# Minibinder design review for a LuxR-type regulatory protein

A phenylalanine on a short loop between two helices is the landmark of this site, offering an aromatic ring among several polar and charged neighbours. It belongs to the target, a LuxR-type response regulator from the Terrabacteria group, of which the sequence here may be a single domain. All structures and binding effects described come from computer prediction, not from laboratory measurement.

Target sequence: MPAQLFPDLTEREREVLALIAQGHGNQAIADQLFLSLKTVRNHVSNIFSKLQVADRAQAILRAREAGLGQGRG

Starting 76-residue minibinder: MSEEERRKRRAIRELRRLLREVEKFKDRMDEHERRVFRRAKKRVAELVRKNGSLSALEDILEFLKNFLASLRRQNQ

Here is the predicted structure of the unmutated complex.
């Protein structure tokens, strides 16, 4: 379904973006995916660049408009 | 045996060693840290049981190294 929404993102980046859209911070993402905080920060930076957004709020909005991170699933 | 399989075996040995080291701090962890550690142990067991990828093993290996380092700093 949403695999085509953000074609420039890697699979790992899509997992991170989905958690961003759910409102998780970087440490929560690291704990959830068992990644280092440095690795999560790198993914977040790459996601923002690929989505051409300036901050986390814009990334959340973009992802939710596309249907990611919906609590109703 | 392939080089990837050899690297997986080394990663699993190191993971077991790290889990043992982190276990030493269990009485000094807060509730959040205990929950994260419990979930990490479950994830390692799952990866071993399912012959998980080298990448997944290396990710949680790095996670546990940082987790242990954080516990050591808090208890200096």
């Amino acid at each position: 379904m949403p695999a085509q929404l953000f074609p420039d993102l890697t699979e790992r980046e899509r997992e991170v973006l989905a958690l961003i859209a759910q409102g998780h911070g970087n440490q929560a993402i690291a704990d959830q995916l068992f990644l280092s905080l440095k690795t999560v920060r790198n993914h977040v930076s790459n996601i923002f660049s690929k989505l051409q957004v300036a901050d986390r709020a814009q990334a959340i909005l973009r992802a939710r408009e596309a249907g990611l991170g919906q609590g109703r699933g | 045996m392939s080089e990837e399989e050899r690297r997986k075996r080394r990663a699993i040995r190191e993971l077991r060693r790290l889990l043992r080291e982190v276990e030493k701090f269990k009485d000094r962890m807060d509730e959040h840290e205990r929950r994260v550690f419990r979930r990490a142990k479950k994830r390692v067991a799952e990866l071993v049981r399912k012959n998980g990828s080298l990448s997944a093993l290396e990710d949680i290996l790095e996670f546990l190294k940082n987790f242990l380092a954080s516990l050591r700093r808090q208890n200096q």

The binder meets the site with its second and third helices. Its R39, A40, R43, I60 and F63 surround the loop phenylalanine, target F34. On one flank, binder H32 and V36 meet target D31. On the other, binder D59 pairs with target R12, and binder E62 rests against target S36. All substitutions are in the binder, and each design is compared with the parent sequence, meaning the best design up to that point.

1. R39H binding outlook: likely negative. In the parent sequence, this helix 2 arginine hydrogen-bonds to target Q32 and lies against target F34. With histidine, the binder has no reliable placement on the target. A rigid ring may fit poorly where a flexible chain runs alongside the phenylalanine. R39 stays.

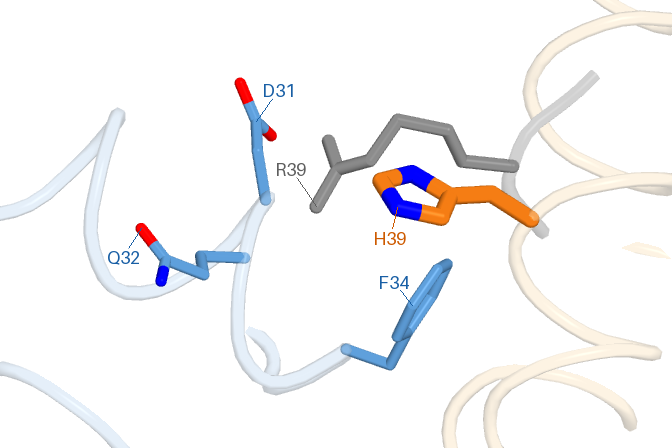
R39H beside target D31, Q32 and F34, with the old side chain in gray, the new one in orange and target residues in blue. The close-ups each come from a single predicted structure, whose polar contacts are dashed; the text follows the consensus of the predictions, so the two can differ.

2. Once R39A is introduced, the binder is predicted to be neither tighter nor weaker. Alanine gives up the hydrogen bond to target Q32 but still touches target F34. That bond therefore looks dispensable, which suggests that the trouble with histidine lies in its own shape or polarity. The parent sequence is unchanged.

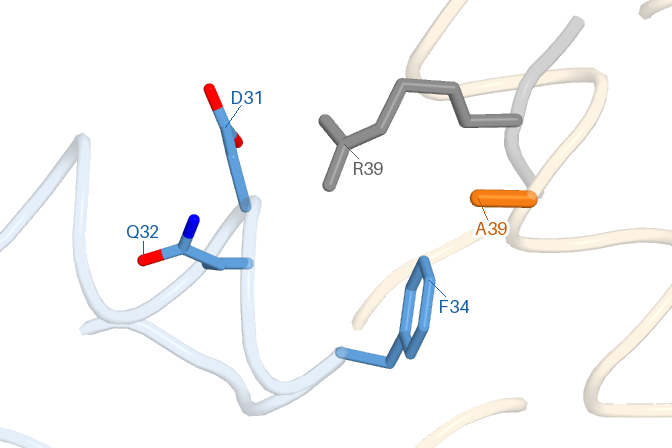
R39A with target D31, Q32 and F34.

3. On a quick pass, D59A seems to hurt predicted binding. The helix 3 aspartate forms a salt bridge with target R12 and leans on target L35. Alanine cannot pair with a charge, and the binder's position becomes uncertain, so the bridge is probably an anchor. D59 is kept.

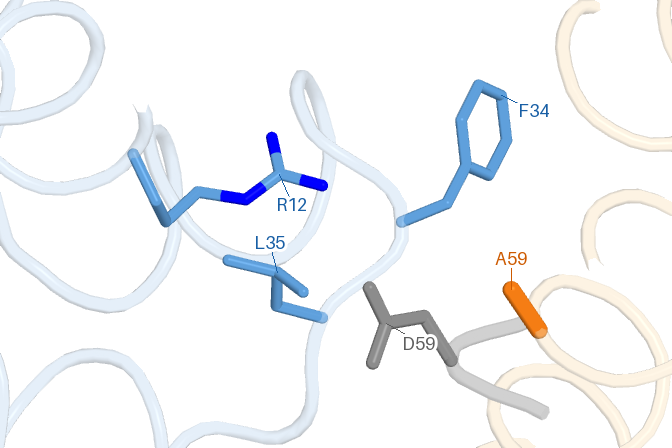
D59A with target R12, F34 and L35.

4. Consider I60E, which is expected to hurt binding. Isoleucine on helix 3 gives target F34 a hydrocarbon surface to rest on, and the glutamate variant finds no dependable docking arrangement. The likely cost is stripping water from a carboxylate to set it against a nonpolar ring. I60 remains.

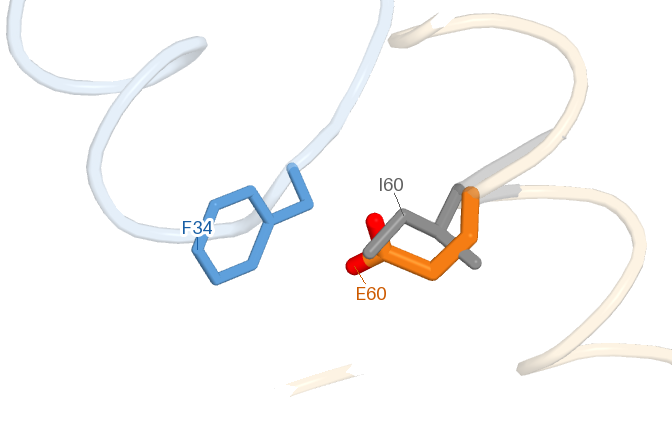
I60E overlaid on the parent's pose, with target F34.

5. The predicted outlook for A40P is negative. Alanine sits within helix 2, directly against target F34, and with proline the complex is poorly defined. Proline lacks the backbone hydrogen-bond donor that a helix uses, so it may distort this wall of the interface. The substitution is dropped.

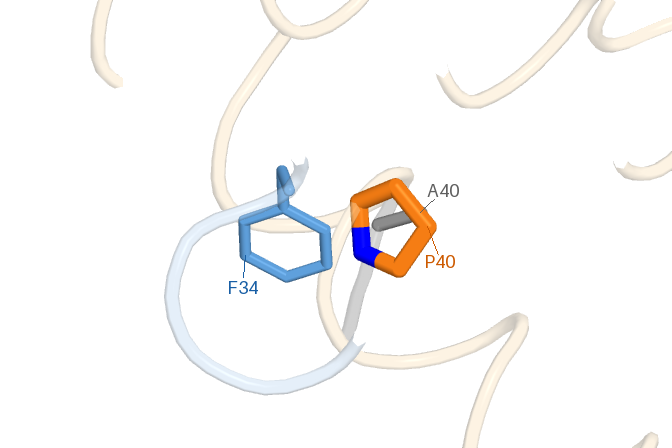
A40P overlaid on the parent's pose, with target F34.

6. With V36M/A40L/E62Y introduced, the modelled binder becomes weaker. The original residues touch target D31, F34 and S36 respectively, whereas none of the larger replacements can be located with confidence. Crowding is plausible, but the effect cannot be assigned to any one substitution. None is carried forward.

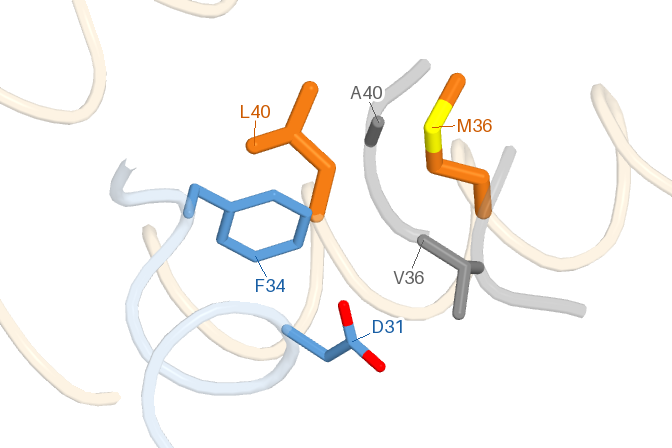
V36M and A40L with target D31 and F34.

7. A40L/D59Q/F63L appears to hurt computed binding. It enlarges the alanine beside target F34, removes the charge facing target R12, and replaces the helix 3 ring that contacts target D31 and F34. No clear binding mode emerges. The lost charge echoes D59A, though any of the three could contribute, and the parent sequence stands.

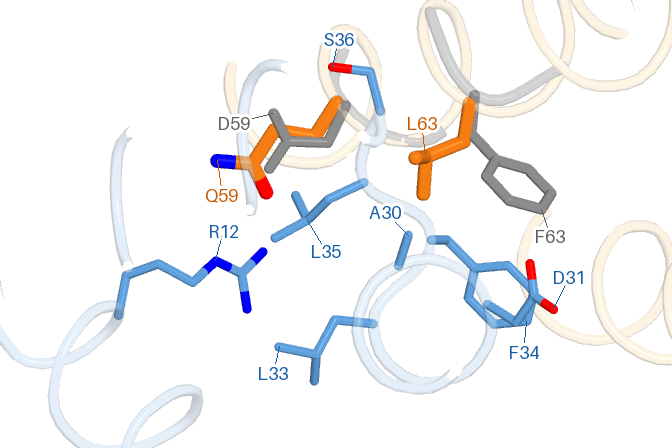
F63L and D59Q overlaid on the parent's pose, with target residues including R12, D31, F34 and L35.

8. Take V36K, which leaves predicted binding about the same. Valine on helix 2 simply touches target D31, while lysine forms a salt bridge with it. However, binder H32 loses its hydrogen bond to the same aspartate, so one polar interaction may just be traded for another. V36 is retained.

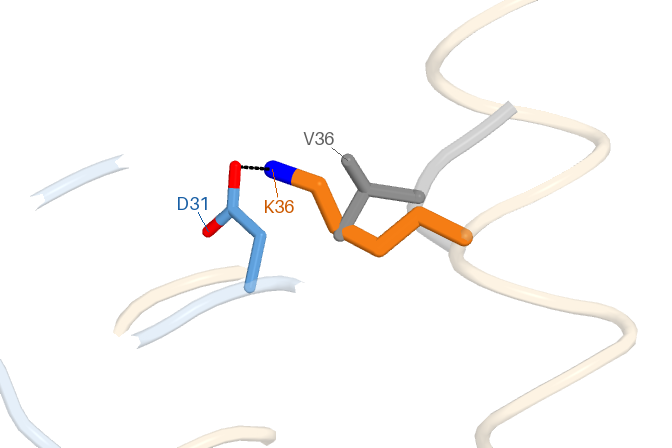
V36K with target D31.

9. For H32F, the binding forecast is likely negative. Histidine on helix 2 hydrogen-bonds to target D31. Phenylalanine keeps a ring but has no side-chain donor to offer the carboxylate, which may be why the binder no longer settles into a definite position. The substitution is set aside.

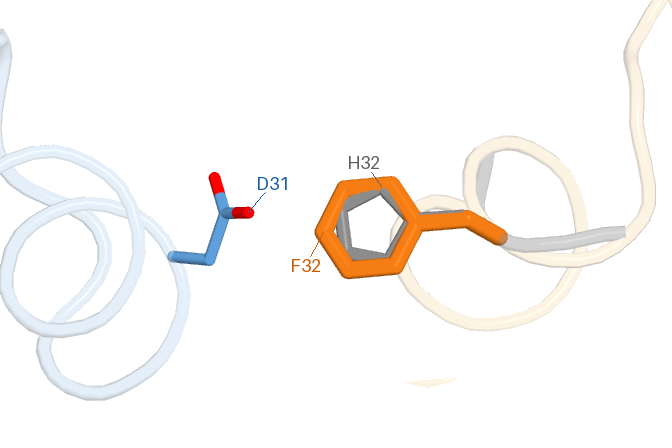
H32F overlaid on the parent's pose, with target D31.

10. Once A40R is in place, the binder is expected to be weaker. The compact contact between alanine and target F34 gives way to an uncertain complex. A long, charged side chain probably cannot be accommodated in the space that a methyl group fills. A40 stays.

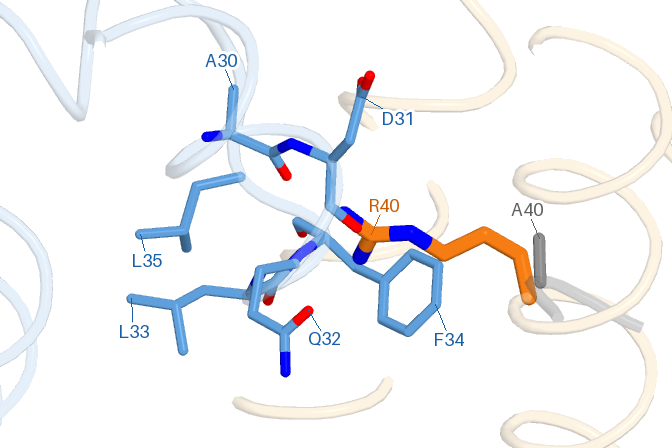
A40R overlaid on the parent's pose, with target A30 through L35.

11. A quick look at H32Y: it seems to help predicted binding. Tyrosine preserves the hydrogen bond to target D31 and adds close packing against that residue. Since phenylalanine differs only by the hydroxyl and fares worse than histidine, the benefit probably requires a donor along with the larger ring. Y32 enters the parent sequence.

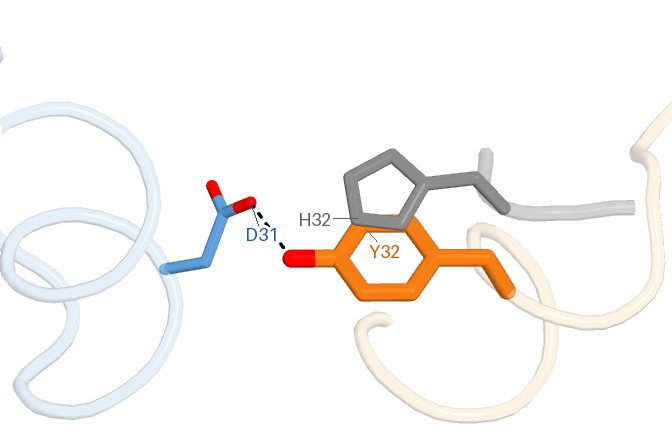
H32Y with target D31.

12. Turning to R43Y, the prediction is that it helps binding. Both side chains reach from helix 2 to target F34, so the contacts alone do not explain the gain. An aromatic ring may be a better partner for phenylalanine than a flexible, charged chain. Y43 is carried forward with Y32.

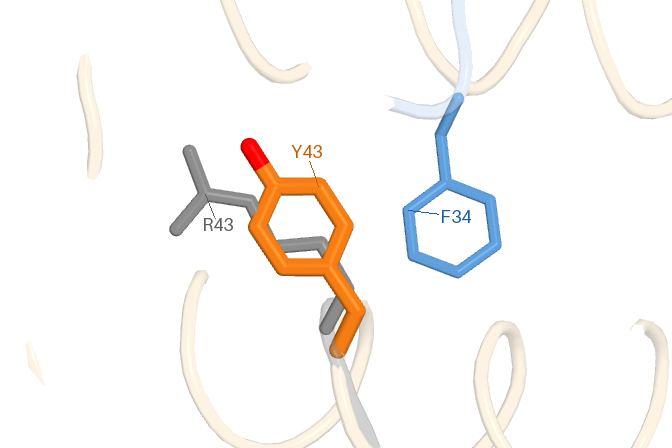
R43Y with target F34.

13. A40W has a strongly negative predicted outlook. The largest side chain replaces the methyl group touching target F34, and the binder cannot be seated reliably. Together with A40R, this suggests that the position must leave room for the target's ring, even when the replacement is itself aromatic. Alanine is kept.

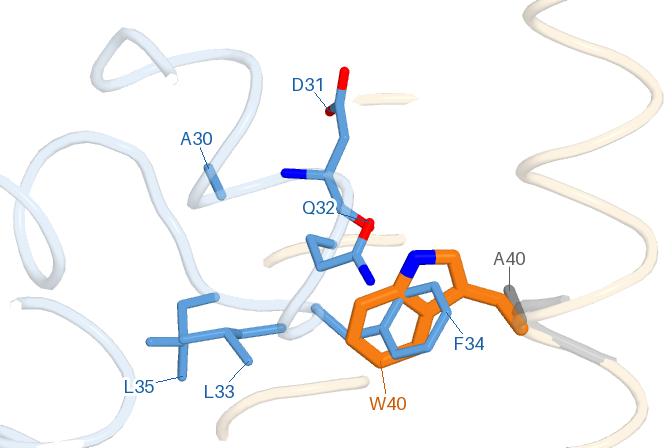
A40W overlaid on the parent's pose, with target A30 through L35.

14. Introducing N66E makes the modelled binder tighter. Asparagine on helix 3 only grazes target S36. Glutamate rests against it and hydrogen-bonds to the backbone of target L37, while binder F63 gains contact with target A30. Target L37 begins a helix, where exposed backbone NH groups suit a carboxylate, so the longer acidic side chain plausibly caps that helix. E66 joins the parent sequence.

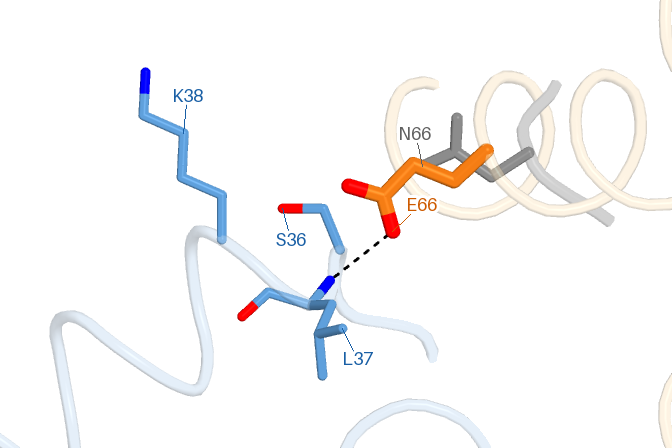
N66E with target S36, L37 and K38.

15. I60L seems binding-neutral in the prediction. Leucine meets target F34 as isoleucine does, and binder E62 recovers a contact with target S36 that the current parent sequence lacks, without net benefit. Either aliphatic shape apparently serves here. The parent sequence keeps I60.

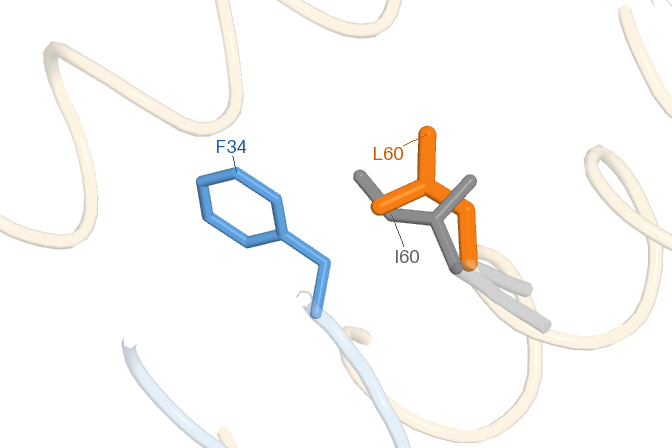
I60L with target F34.

16. Consider Y32H/I60E/F63M, which is predicted to hurt binding severely. In the parent sequence, Y32 engages target D31, I60 touches target F34, and F63 spans target A30, D31, F34 and L35. The variant has no trustworthy orientation. Earlier single substitutions favor tyrosine over histidine at binder position 32 and isoleucine over glutamate at 60, so the share due to F63M is unknown. All three are discarded.

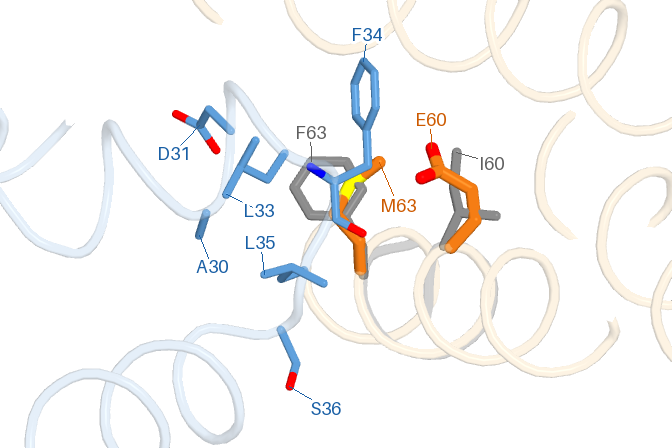
F63M and I60E overlaid on the parent's pose, with target residues including A30, D31, F34 and L35.

17. The computed outlook for I60H is strongly negative. Histidine still touches target F34, and binder E62 gains a hydrogen bond to target S36, but binder F63 loses contact with target A30. These modest shifts do not fully explain so large a drop. As with glutamate, a polar group may be unwelcome in this nonpolar cluster. I60 stays.

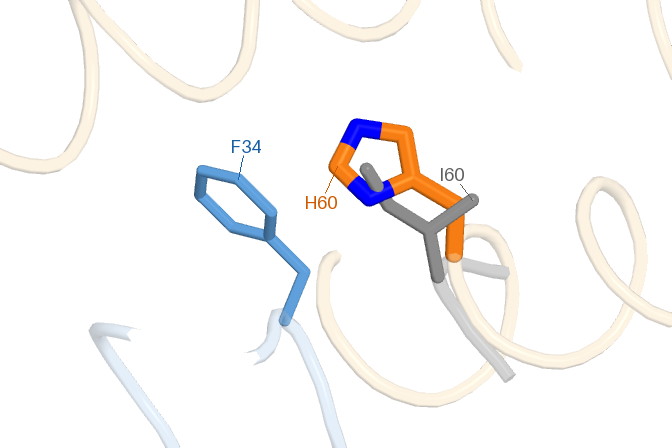
I60H with target F34.

18. Once L15I/E33Q/A56D is introduced, the binder is predicted to be tighter. Binder positions 15 on helix 1 and 33 on helix 2 make no consistent target contact before or after. Neither does A56 on helix 3, but aspartate there forms a salt bridge with target R12, joining binder D59. That bridge is a plausible explanation, although no design isolates it. All three substitutions are carried forward.

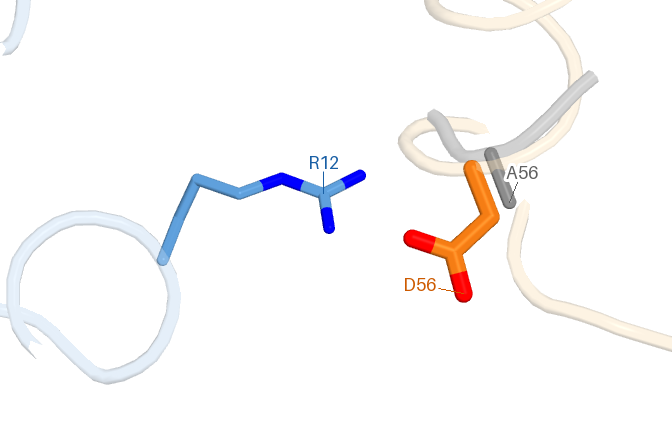
A56D with target R12.

19. On the updated parent sequence, I60L again seems neutral for predicted binding. Both isomers lie against target F34, supporting the inference that nonpolar character and size matter more here than where the chain branches. Isoleucine is retained.

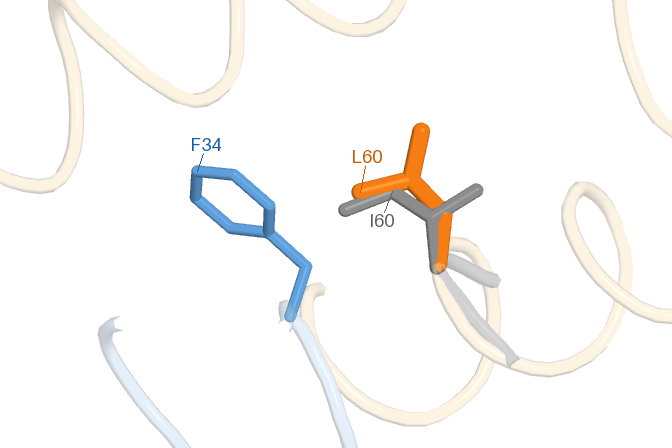
I60L beside target F34.

The best design overall is design 18, which carries L15I/H32Y/E33Q/R43Y/A56D/N66E. It is predicted to bind far better than the starting minibinder, and its interface is modelled with confidence.

Final sequence: MSEEERRKRRAIREIRRLLREVEKFKDRMDEYQRRVFRRAKKYVAELVRKNGSLSDLEDILEFLKEFLASLRRQNQ

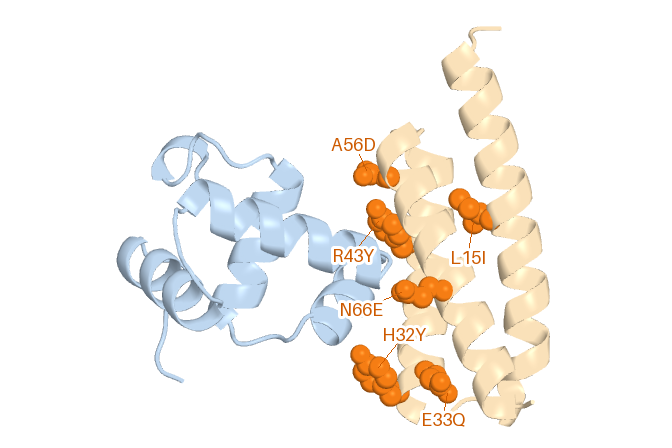
The whole final complex, with the target in pale blue, the binder in pale orange and side chains that differ from the start as orange spheres.

The predictions favor a binder that encloses target F34 in a close-fitting, largely nonpolar pocket. That means a small alanine at binder position 40, isoleucine or leucine at 60, and tyrosine in preference to arginine at 43. Binder F63 spreads across the loop and the preceding helix and looks worth keeping, although it is never changed alone. Binder position 39 accepts arginine or alanine, and position 36 accepts valine or lysine.

Around that pocket, the predictions favor matched polar partners. Target D31 is best served by a ring bearing a hydrogen-bond donor, as in binder Y32. Target R12 calls for an acid at binder position 59 and may benefit from a second at 56. The backbone of target L37 suits a glutamate reaching from binder position 66.

The changes to avoid, on the same computed evidence, are bulk or proline at binder position 40, polar or charged side chains at 60, histidine at 39, a ring without a donor at 32, and loss of the acid at 59.